The target is a FeoC-type HTH transcriptional regulator domain protein from Turicimonas: MTLSELKILVQERGQISLKELSLHFGSDESAIEAMMDRWIQKGLVKKVEPTKAQCSGCAFCGDDARFHYEWIGPRVVKFVNK

The starting antibody Fv, with heavy (HC) and light (LC) chains each numbered sequentially: VH: EVQLQESGPSLVKPSQTLSLTCSVTGDEYRKISISWIRKFPGNKLEYMGYINYNGYTHYHPSLKSRISITRDTSKNQYYLQLNSVTTEDTATYYCASYYMKVWGAGTTVTVSS VL: DIVLTQSPATLSVTPGDSVSLSCRASQSVKRLVHWYQQKSHESPRLLIKYAKQLESGIPSRFSGSGSGTDFTLSINSVETEDFGMYFCQQGFSVPMTFGGGTKLEIK

Backbone model:
């Protein structure tokens, strides 16, 4: 698992839990946290704690009551071809 | 506790645009991630796409040319628009939280002349 | 797209029987499989997440197992409220896809 692969998955999903990243790549959560700090420092990813609204609609309650990551980098701008 | 409810027309003519609303209640937060799923006659489920907390959307490739998922966070409403419908779009449509723990009741849409 | 094949299509049982429902993926989805129940005239209900993790509020007679391509939902001592449709869903690759379902019905 590379830093680029991690970034691309988060960007592709828009949001993804730490547990799901660990299961997807087969990597320890601590290793993913350490690598994700690079993208957080660059302002491309945000670490989000479970909130009442997000937790009530999410799979990370209980054993996976850990944070998730959101993509906050550049959004694709649709072009109208005229 | 978050509650979801779909609303919209039950009958849509072929070639028209299907427009559905998902209303979110029971929570103090205005932004959540919402998925749209439909169930065809014969019990086949299709994940159509989602809109996340930041407004980022992802669509099923087969629907990408026809689908739009949008929201109005001031109304706590999420919208599905499906253009150029055919009888093959006849289904029960659900909104659900992104991880699909909380589902709306579903709304049945028939596409027929 | 990753295809999920559920078997059997229909399973007829008497309350009290123990059953296993199969979901097979066309390629590895690791543990990123989830199981849903849908009873007549109801919306789907999440039962099991990440192949094995019982969702809060789901009776302990439900359990899940598997990794990679082969997954099983087990119901120990089926109750009358358990009859309905069961779907598996993969969250490994976009587009996310569902299996065709297994109908659990009373014999």
């Amino acid at each position: 698992m590379t830093l680029s692969e991690l970034k691309i998955l988060v960007q592709e999903r828009g949001q993804i839990s730490l547990k799901e990243l660990s299961l997807h790549f087969g990597s320890d959560e601590s290793a993913i946290e350490a690598m994700m700090d690079r993208w957080i420092q660059k302002g491309l990813v945000k670490k989000v704690e479970p909130t009442k609204a997000q937790c009530s609609g999410c799979a990370f309650c209980g054993d996976d009551a850990r944070f998730h990551y959101e993509w906050i980098g550049p959004r694709v701008v649709k072009f109208v071809n005229k | 506790e978050v509650q979801l409810q779909e609303s919209g027309p039950s009958l849509v003519k072929p070639s028209q645009t299907l427009s559905l609303t998902c209303s979110v209640t029971g929570d103090e937060y205005r932004k959540i991630s919402i998925s749209w799923i439909r169930k065809f006659p014969g019990n086949k489920l299709e994940y159509m796409g989602y809109i996340n907390y930041n407004g980022y959307t992802h669509y099923h490739p087969s629907l990408k040319s026809r689908i739009s998922i949008t929201r109005d966070t001031s109304k706590n409403q999420y919208y599905l628009q499906l253009n150029s419908v055919t009888t093959e779009d006849t289904a029960t449509y659900y909104c659900a939280s992104y991880y699909m723990k909380v589902w709306g009741a579903g709304t049945t849409v028939t596409v027929s002349s | 797209d990753i295809v999920l094949t559920q078997s059997p299509a229909t399973l007829s049982v008497t309350p009290g029987d123990s059953v296993s429902l199969s979901c097979r993926a066309s390629q590895s989805v690791k543990r990123l499989v989830h199981w849903y129940q849908q009873k007549s005239h109801e919306s789907p209900r999440l039962l099991i997440k990440y192949a094995k993790q019982l969702e809060s509020g789901i009776p302990s007679r439900f359990s899940g197992s598997g990794s990679g391509t082969d997954f099983t939902l087990s119901i120990n001592s089926v109750e009358t409220e358990d009859f309905g449709m069961y779907f598996c869903q993969q969250g490994f690759s976009v587009p996310m896809t569902f299996g065709g379902g297994t109908k659990l019905e009373i014999k």

All structures and binding effects here are computed, not measured.

The first mutant combines LC Y50I and Q53I in CDR-L2. LC Tyr50 lies against the target's helical Lys19, Glu20 and Leu23, and LC Gln53 hydrogen-bonds to that lysine. In this variant, the predicted hold on the target is far weaker. No reliable pose emerges; plausibly, isoleucines replace neither the broad ring nor the polar contact. The starting design stays the template, meaning the best so far.

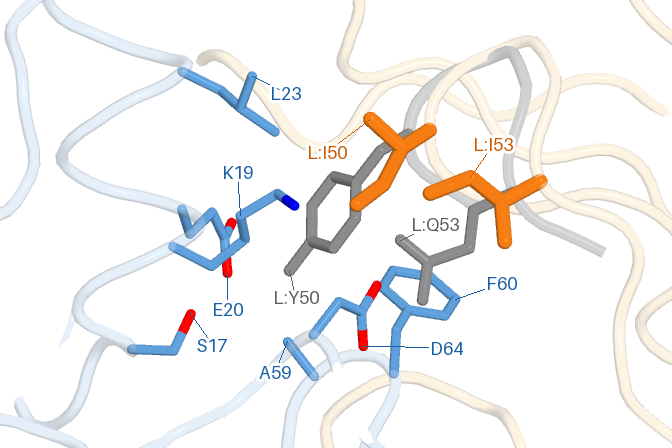
LC Y50I and Q53I near target Lys19, Glu20 and Leu23, with old side chains gray, new ones orange and target residues blue. Throughout, dashed lines are the polar contacts of just the one model drawn; the text follows the consensus of the predictions, so the two can differ.

Next, LC Y50S removes the same ring, while HC N54F replaces a CDR-H2 asparagine that grazes target Glu70 and Ile72. This yields a binder expected to grip far less firmly than the template. Its placement is uncertain, and either mutation could be responsible.

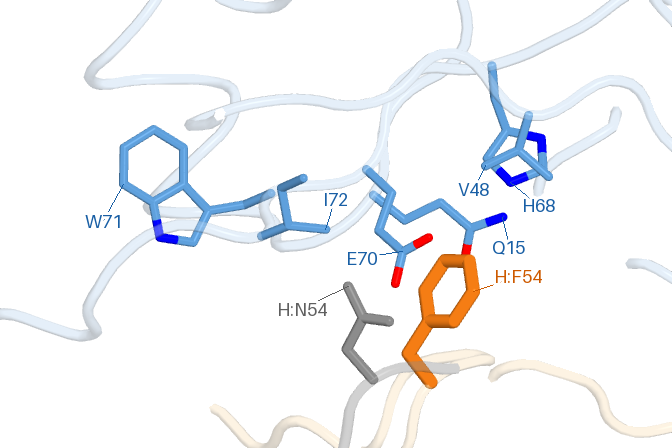
HC N54F near target His68, Glu70 and Ile72.

HC I32N changes a CDR-H1 residue with no stable contact, and HC Y99G removes a CDR-H3 ring resting on target Ala59 and Phe60. For this binder, modelled association is favored over the template. HC Asn32 and Gly99 only brush target Gly57 and Ala59, respectively, but the pose shifts, bringing HC Tyr98 onto target Ala59 and HC Tyr29 onto target Gln54. The gain may come from this reseating. This becomes the template.

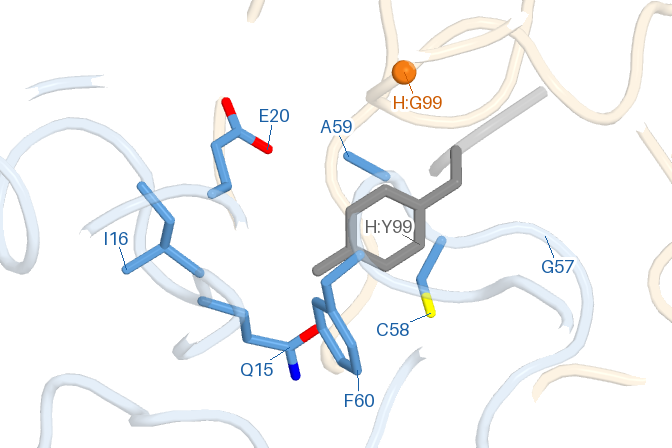
HC Y99G near target Ala59 and Phe60.

HC Y56R comes with LC K30L. HC Tyr56 leans on target Val76, and LC Lys30 hydrogen-bonds to the backbone of target His24. The pair greatly weakens predicted binding, leaving no dependable pose. Leucine's side chain cannot donate a hydrogen bond, and arginine might be repelled by target Arg75.

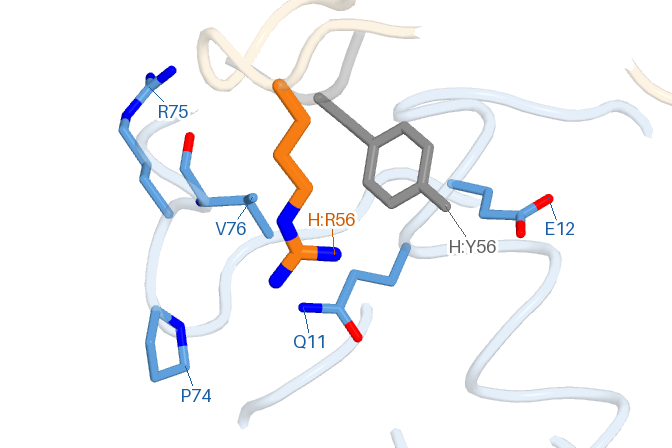
HC Y56R, overlaid on the template's pose, near target Arg75 and Val76.

HC Y29E removes a ring from target Gln54, while LC V94L and M96Y enlarge CDR-L3 residues that scarcely reach target Glu12 and Arg13. With all three, the modelled complex seems more tightly bound. LC Leu94 now rests against target Glu12, and LC Tyr96 both lies against and hydrogen-bonds to target Arg13, while HC Glu29 has no steady partner. The pose shifts, adding a salt bridge from HC Lys101 to target Asp63 and separating LC Arg31 from the like-charged target Lys19. Better filling around CDR-L3 probably contributes, and all three carry forward.

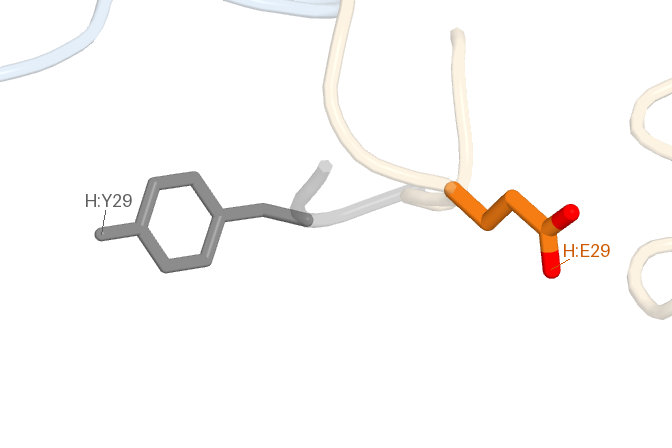
HC Y29E, with the earlier binder overlaid on the mutant's pose and no target residue close enough to draw.

LC Y50S returns with HC N32S. The asparagine skims target Gly57; the tyrosine covers target Lys19, Glu20 and Leu23 and hydrogen-bonds to the glutamate. This variant's computed hold is far weaker. LC Ser50 hardly reaches target Leu23, HC Ser32 has no stable contact, and in the shifted pose LC Gln53 loses its bond to target Lys19. Serine seems too small to cover this helix.

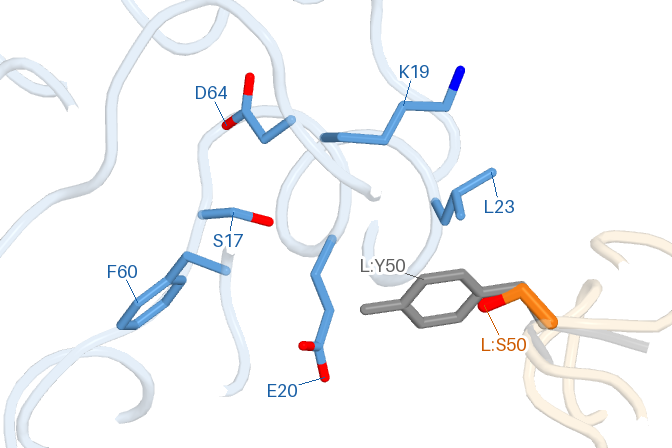
LC Y50S near target Lys19, Glu20 and Leu23.

LC R31W and F92Q replace an arginine lying on target Leu23 and a phenylalanine that sits against target His24 and bonds through its backbone to target Arg13. The resulting binder is predicted to grip much less firmly. Without a trustworthy pose, crowding by tryptophan and lost aromatic packing are only guesses.

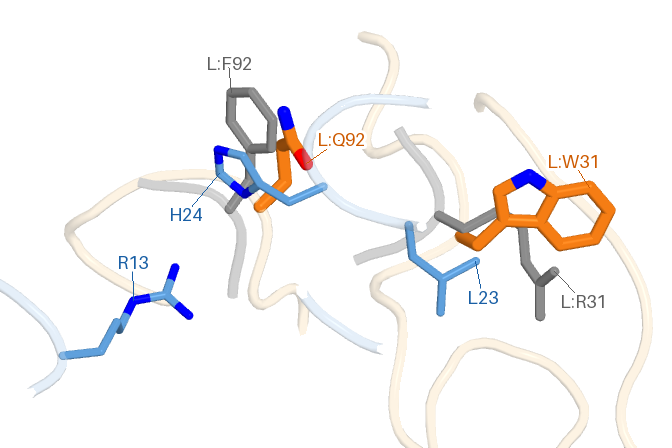
LC R31W and F92Q near target Arg13, Leu23 and His24.

HC N52L and LC Q53E each replace a hydrogen-bonding amide, the first partnered with target Arg13's backbone, the second with target Lys19. Computed association is favored over the template. HC Leu52 settles on target Gly14 and Gln15, and LC Glu53 forms a salt bridge with target Lys19. HC Tyr53 and Tyr56 gain contacts, although the HC Lys101 salt bridge goes. Packing and charge pairing may both help, and this mutant becomes the template.

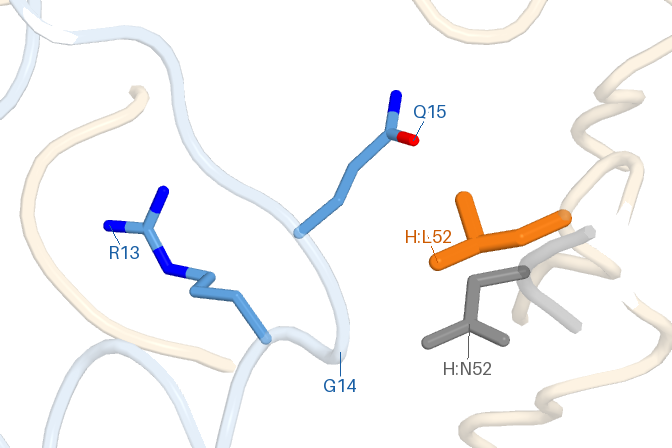
HC N52L near target Arg13, Gly14 and Gln15.

HC Y56H is paired with LC E55L. HC Tyr56 now hydrogen-bonds to the backbone of target Gln11 and Glu12 and covers target Arg13, Gly14 and Arg75; LC Glu55 has no steady contact. The mutations leave predicted binding essentially unchanged. Histidine keeps only the packing on target Arg13 and Gly14, suggesting those hydrogen bonds are dispensable.

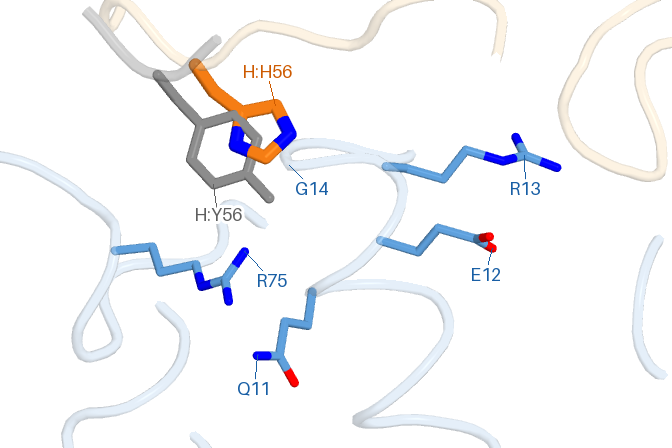
HC Y56H near target Gln11, Glu12 and Arg13.

HC Y56H next joins HC T57I and LC G91H, where threonine and glycine make backbone bonds to target Arg75 and Arg13, respectively. The modelled complex seems about as tightly bound. HC Ile57 loses its contact, while LC His91 keeps the backbone bond and adds one to target Glu20, so the changes may offset each other.

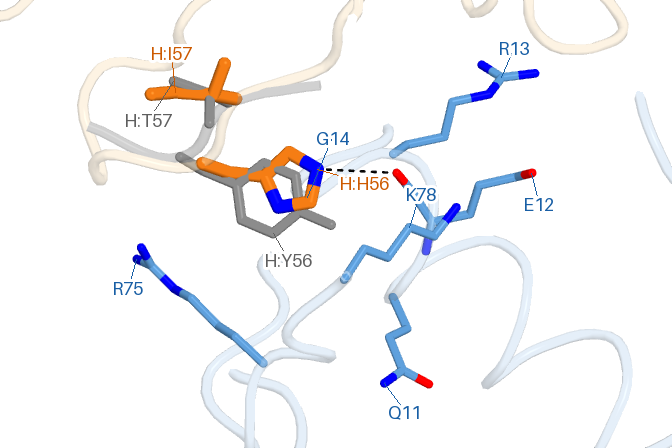
HC Y56H and T57I near target Glu12, Arg13 and Arg75.

HC T57I and LC G91H then change those two backbone-bonded positions with HC Tyr56 intact. This variant's predicted hold is about the same as the template's. HC Ile57 trades its bond for packing against target Val80, and LC His91 again reaches target Glu20, without evident net benefit.

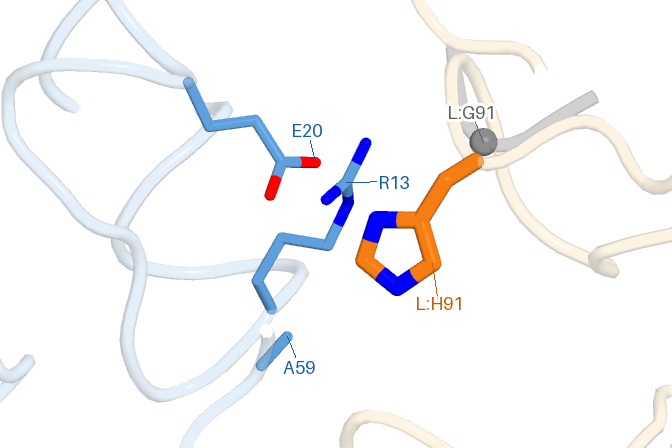
LC G91H near target Arg13, Glu20 and Ala59.

Combining HC Y56H, LC E55L and LC G91H alters two neighbors of target Arg13 and one noncontacting residue. The binder is expected to grip about as firmly as the template. HC His56 hydrogen-bonds to target Arg75, LC His91 touches target Phe60, and both LC His91 and Tyr50 bond to target Glu20. The contacts don't explain the lack of gain.

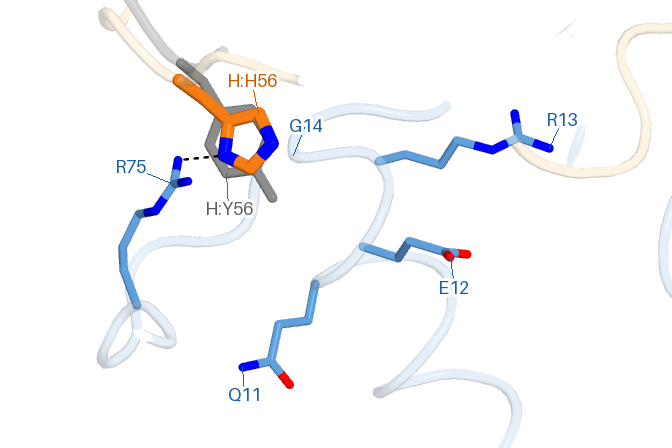
HC Y56H near target Arg13, Gly14 and Arg75.

Another mutant swaps the ring over target Arg13 through HC Y56H and adds LC K52P at a noncontacting CDR-L2 position. Predicted association is roughly on par with the template. Histidine still covers target Arg13 and Gly14, and the loop apparently tolerates proline.

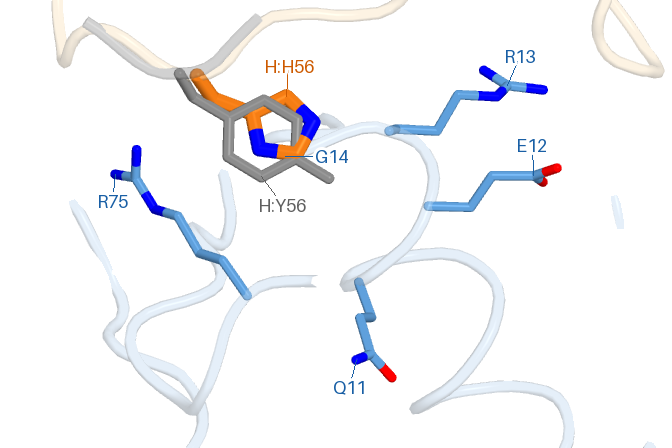
HC Y56H beside target Glu12, Arg13 and Gly14.

HC Y56H also appears with HC H58Y, which replaces a histidine just touching target Glu12 and Arg75. The pair leaves computed binding about the same. HC His56 retains only target Gly14, and HC Tyr58 finds no stable partner, so this edge seems forgiving of ring swaps.

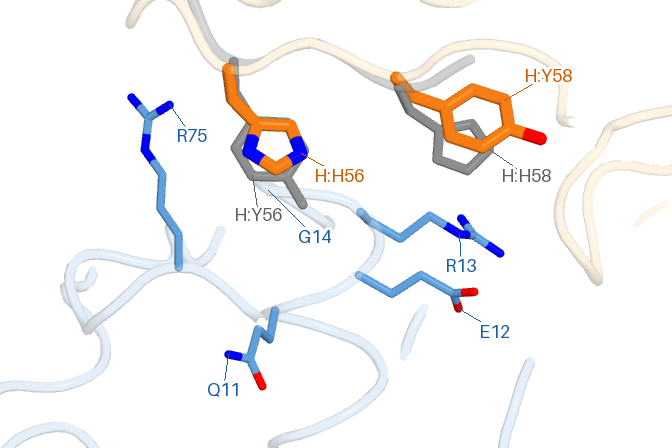
HC Y56H and H58Y near target Glu12, Gly14 and Arg75.

HC L52I and LC F92Y change the leucine on target Gly14 and Gln15 and the phenylalanine on target His24. With both, the modelled complex seems about equally tight. Each keeps its packing, probably because the shapes are similar, though LC Tyr92 lacks the earlier backbone bond to target His24.

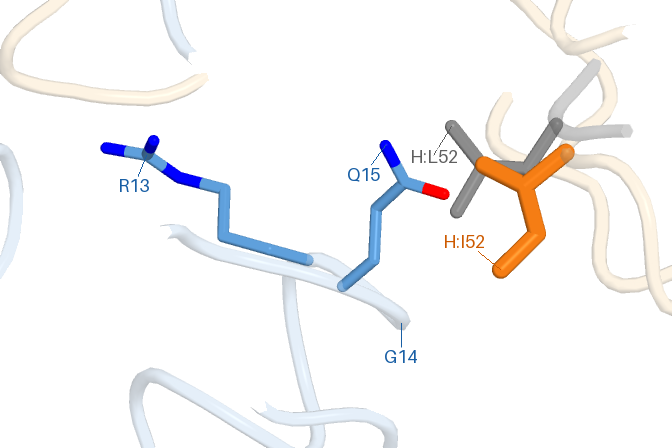
HC L52I near target Arg13, Gly14 and Gln15.

HC Y59F alters a noncontacting CDR-H2 residue, and LC L94F replaces the leucine against target Glu12 and Arg13. In this variant, the predicted hold is essentially unchanged. LC Phe94 merely grazes target Glu12, but HC His58 now rests against that glutamate, perhaps compensating.

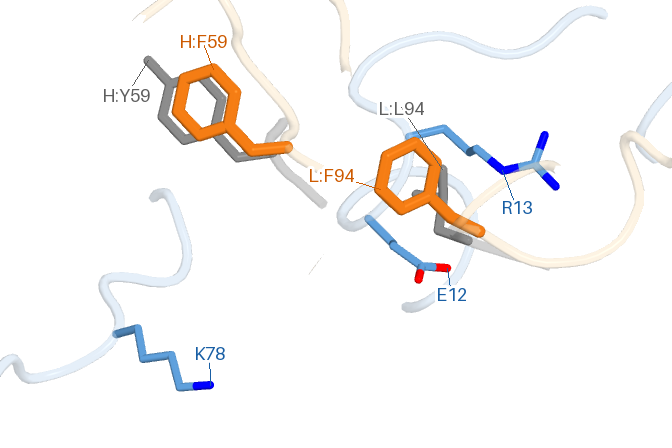
LC L94F and HC Y59F near target Glu12, Arg13 and Lys78.

The best design, predicted to bind far better than the start, carries HC Y29E, I32N, N52L and Y99G with LC Q53E, V94L and M96Y: VH: EVQLQESGPSLVKPSQTLSLTCSVTGDEERKNSISWIRKFPGNKLEYMGYILYNGYTHYHPSLKSRISITRDTSKNQYYLQLNSVTTEDTATYYCASYGMKVWGAGTTVTVSS VL: DIVLTQSPATLSVTPGDSVSLSCRASQSVKRLVHWYQQKSHESPRLLIKYAKELESGIPSRFSGSGSGTDFTLSINSVETEDFGMYFCQQGFSLPYTFGGGTKLEIK

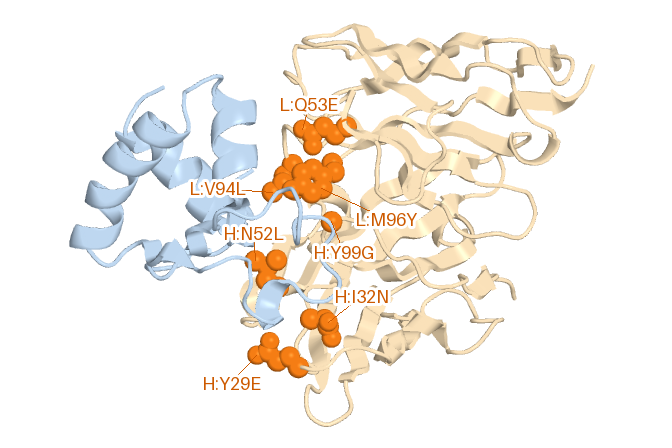
The final complex, with the target pale blue, the binder pale orange and mutated side chains as orange spheres.

The predictions favor covering the target's Lys19 to His24 helix with aromatics at LC 50 and 92, leucine at LC 32 and an acid at LC 53 facing the lysine. Around target Glu12 to Gln15, they favor tyrosine at LC 96, a sizable hydrophobic residue at LC 94, leucine or isoleucine at HC 52, and tyrosine or histidine at HC 56. Glycine at HC 99 with asparagine at HC 32 may help the binder seat.

They argue against replacing LC Tyr50 with serine or isoleucine, and against pairing HC Y56R with LC K30L or LC R31W with F92Q. Every mutant changes several residues, so these single-position preferences are inferences, and an extra hydrogen bond does not necessarily improve predicted binding.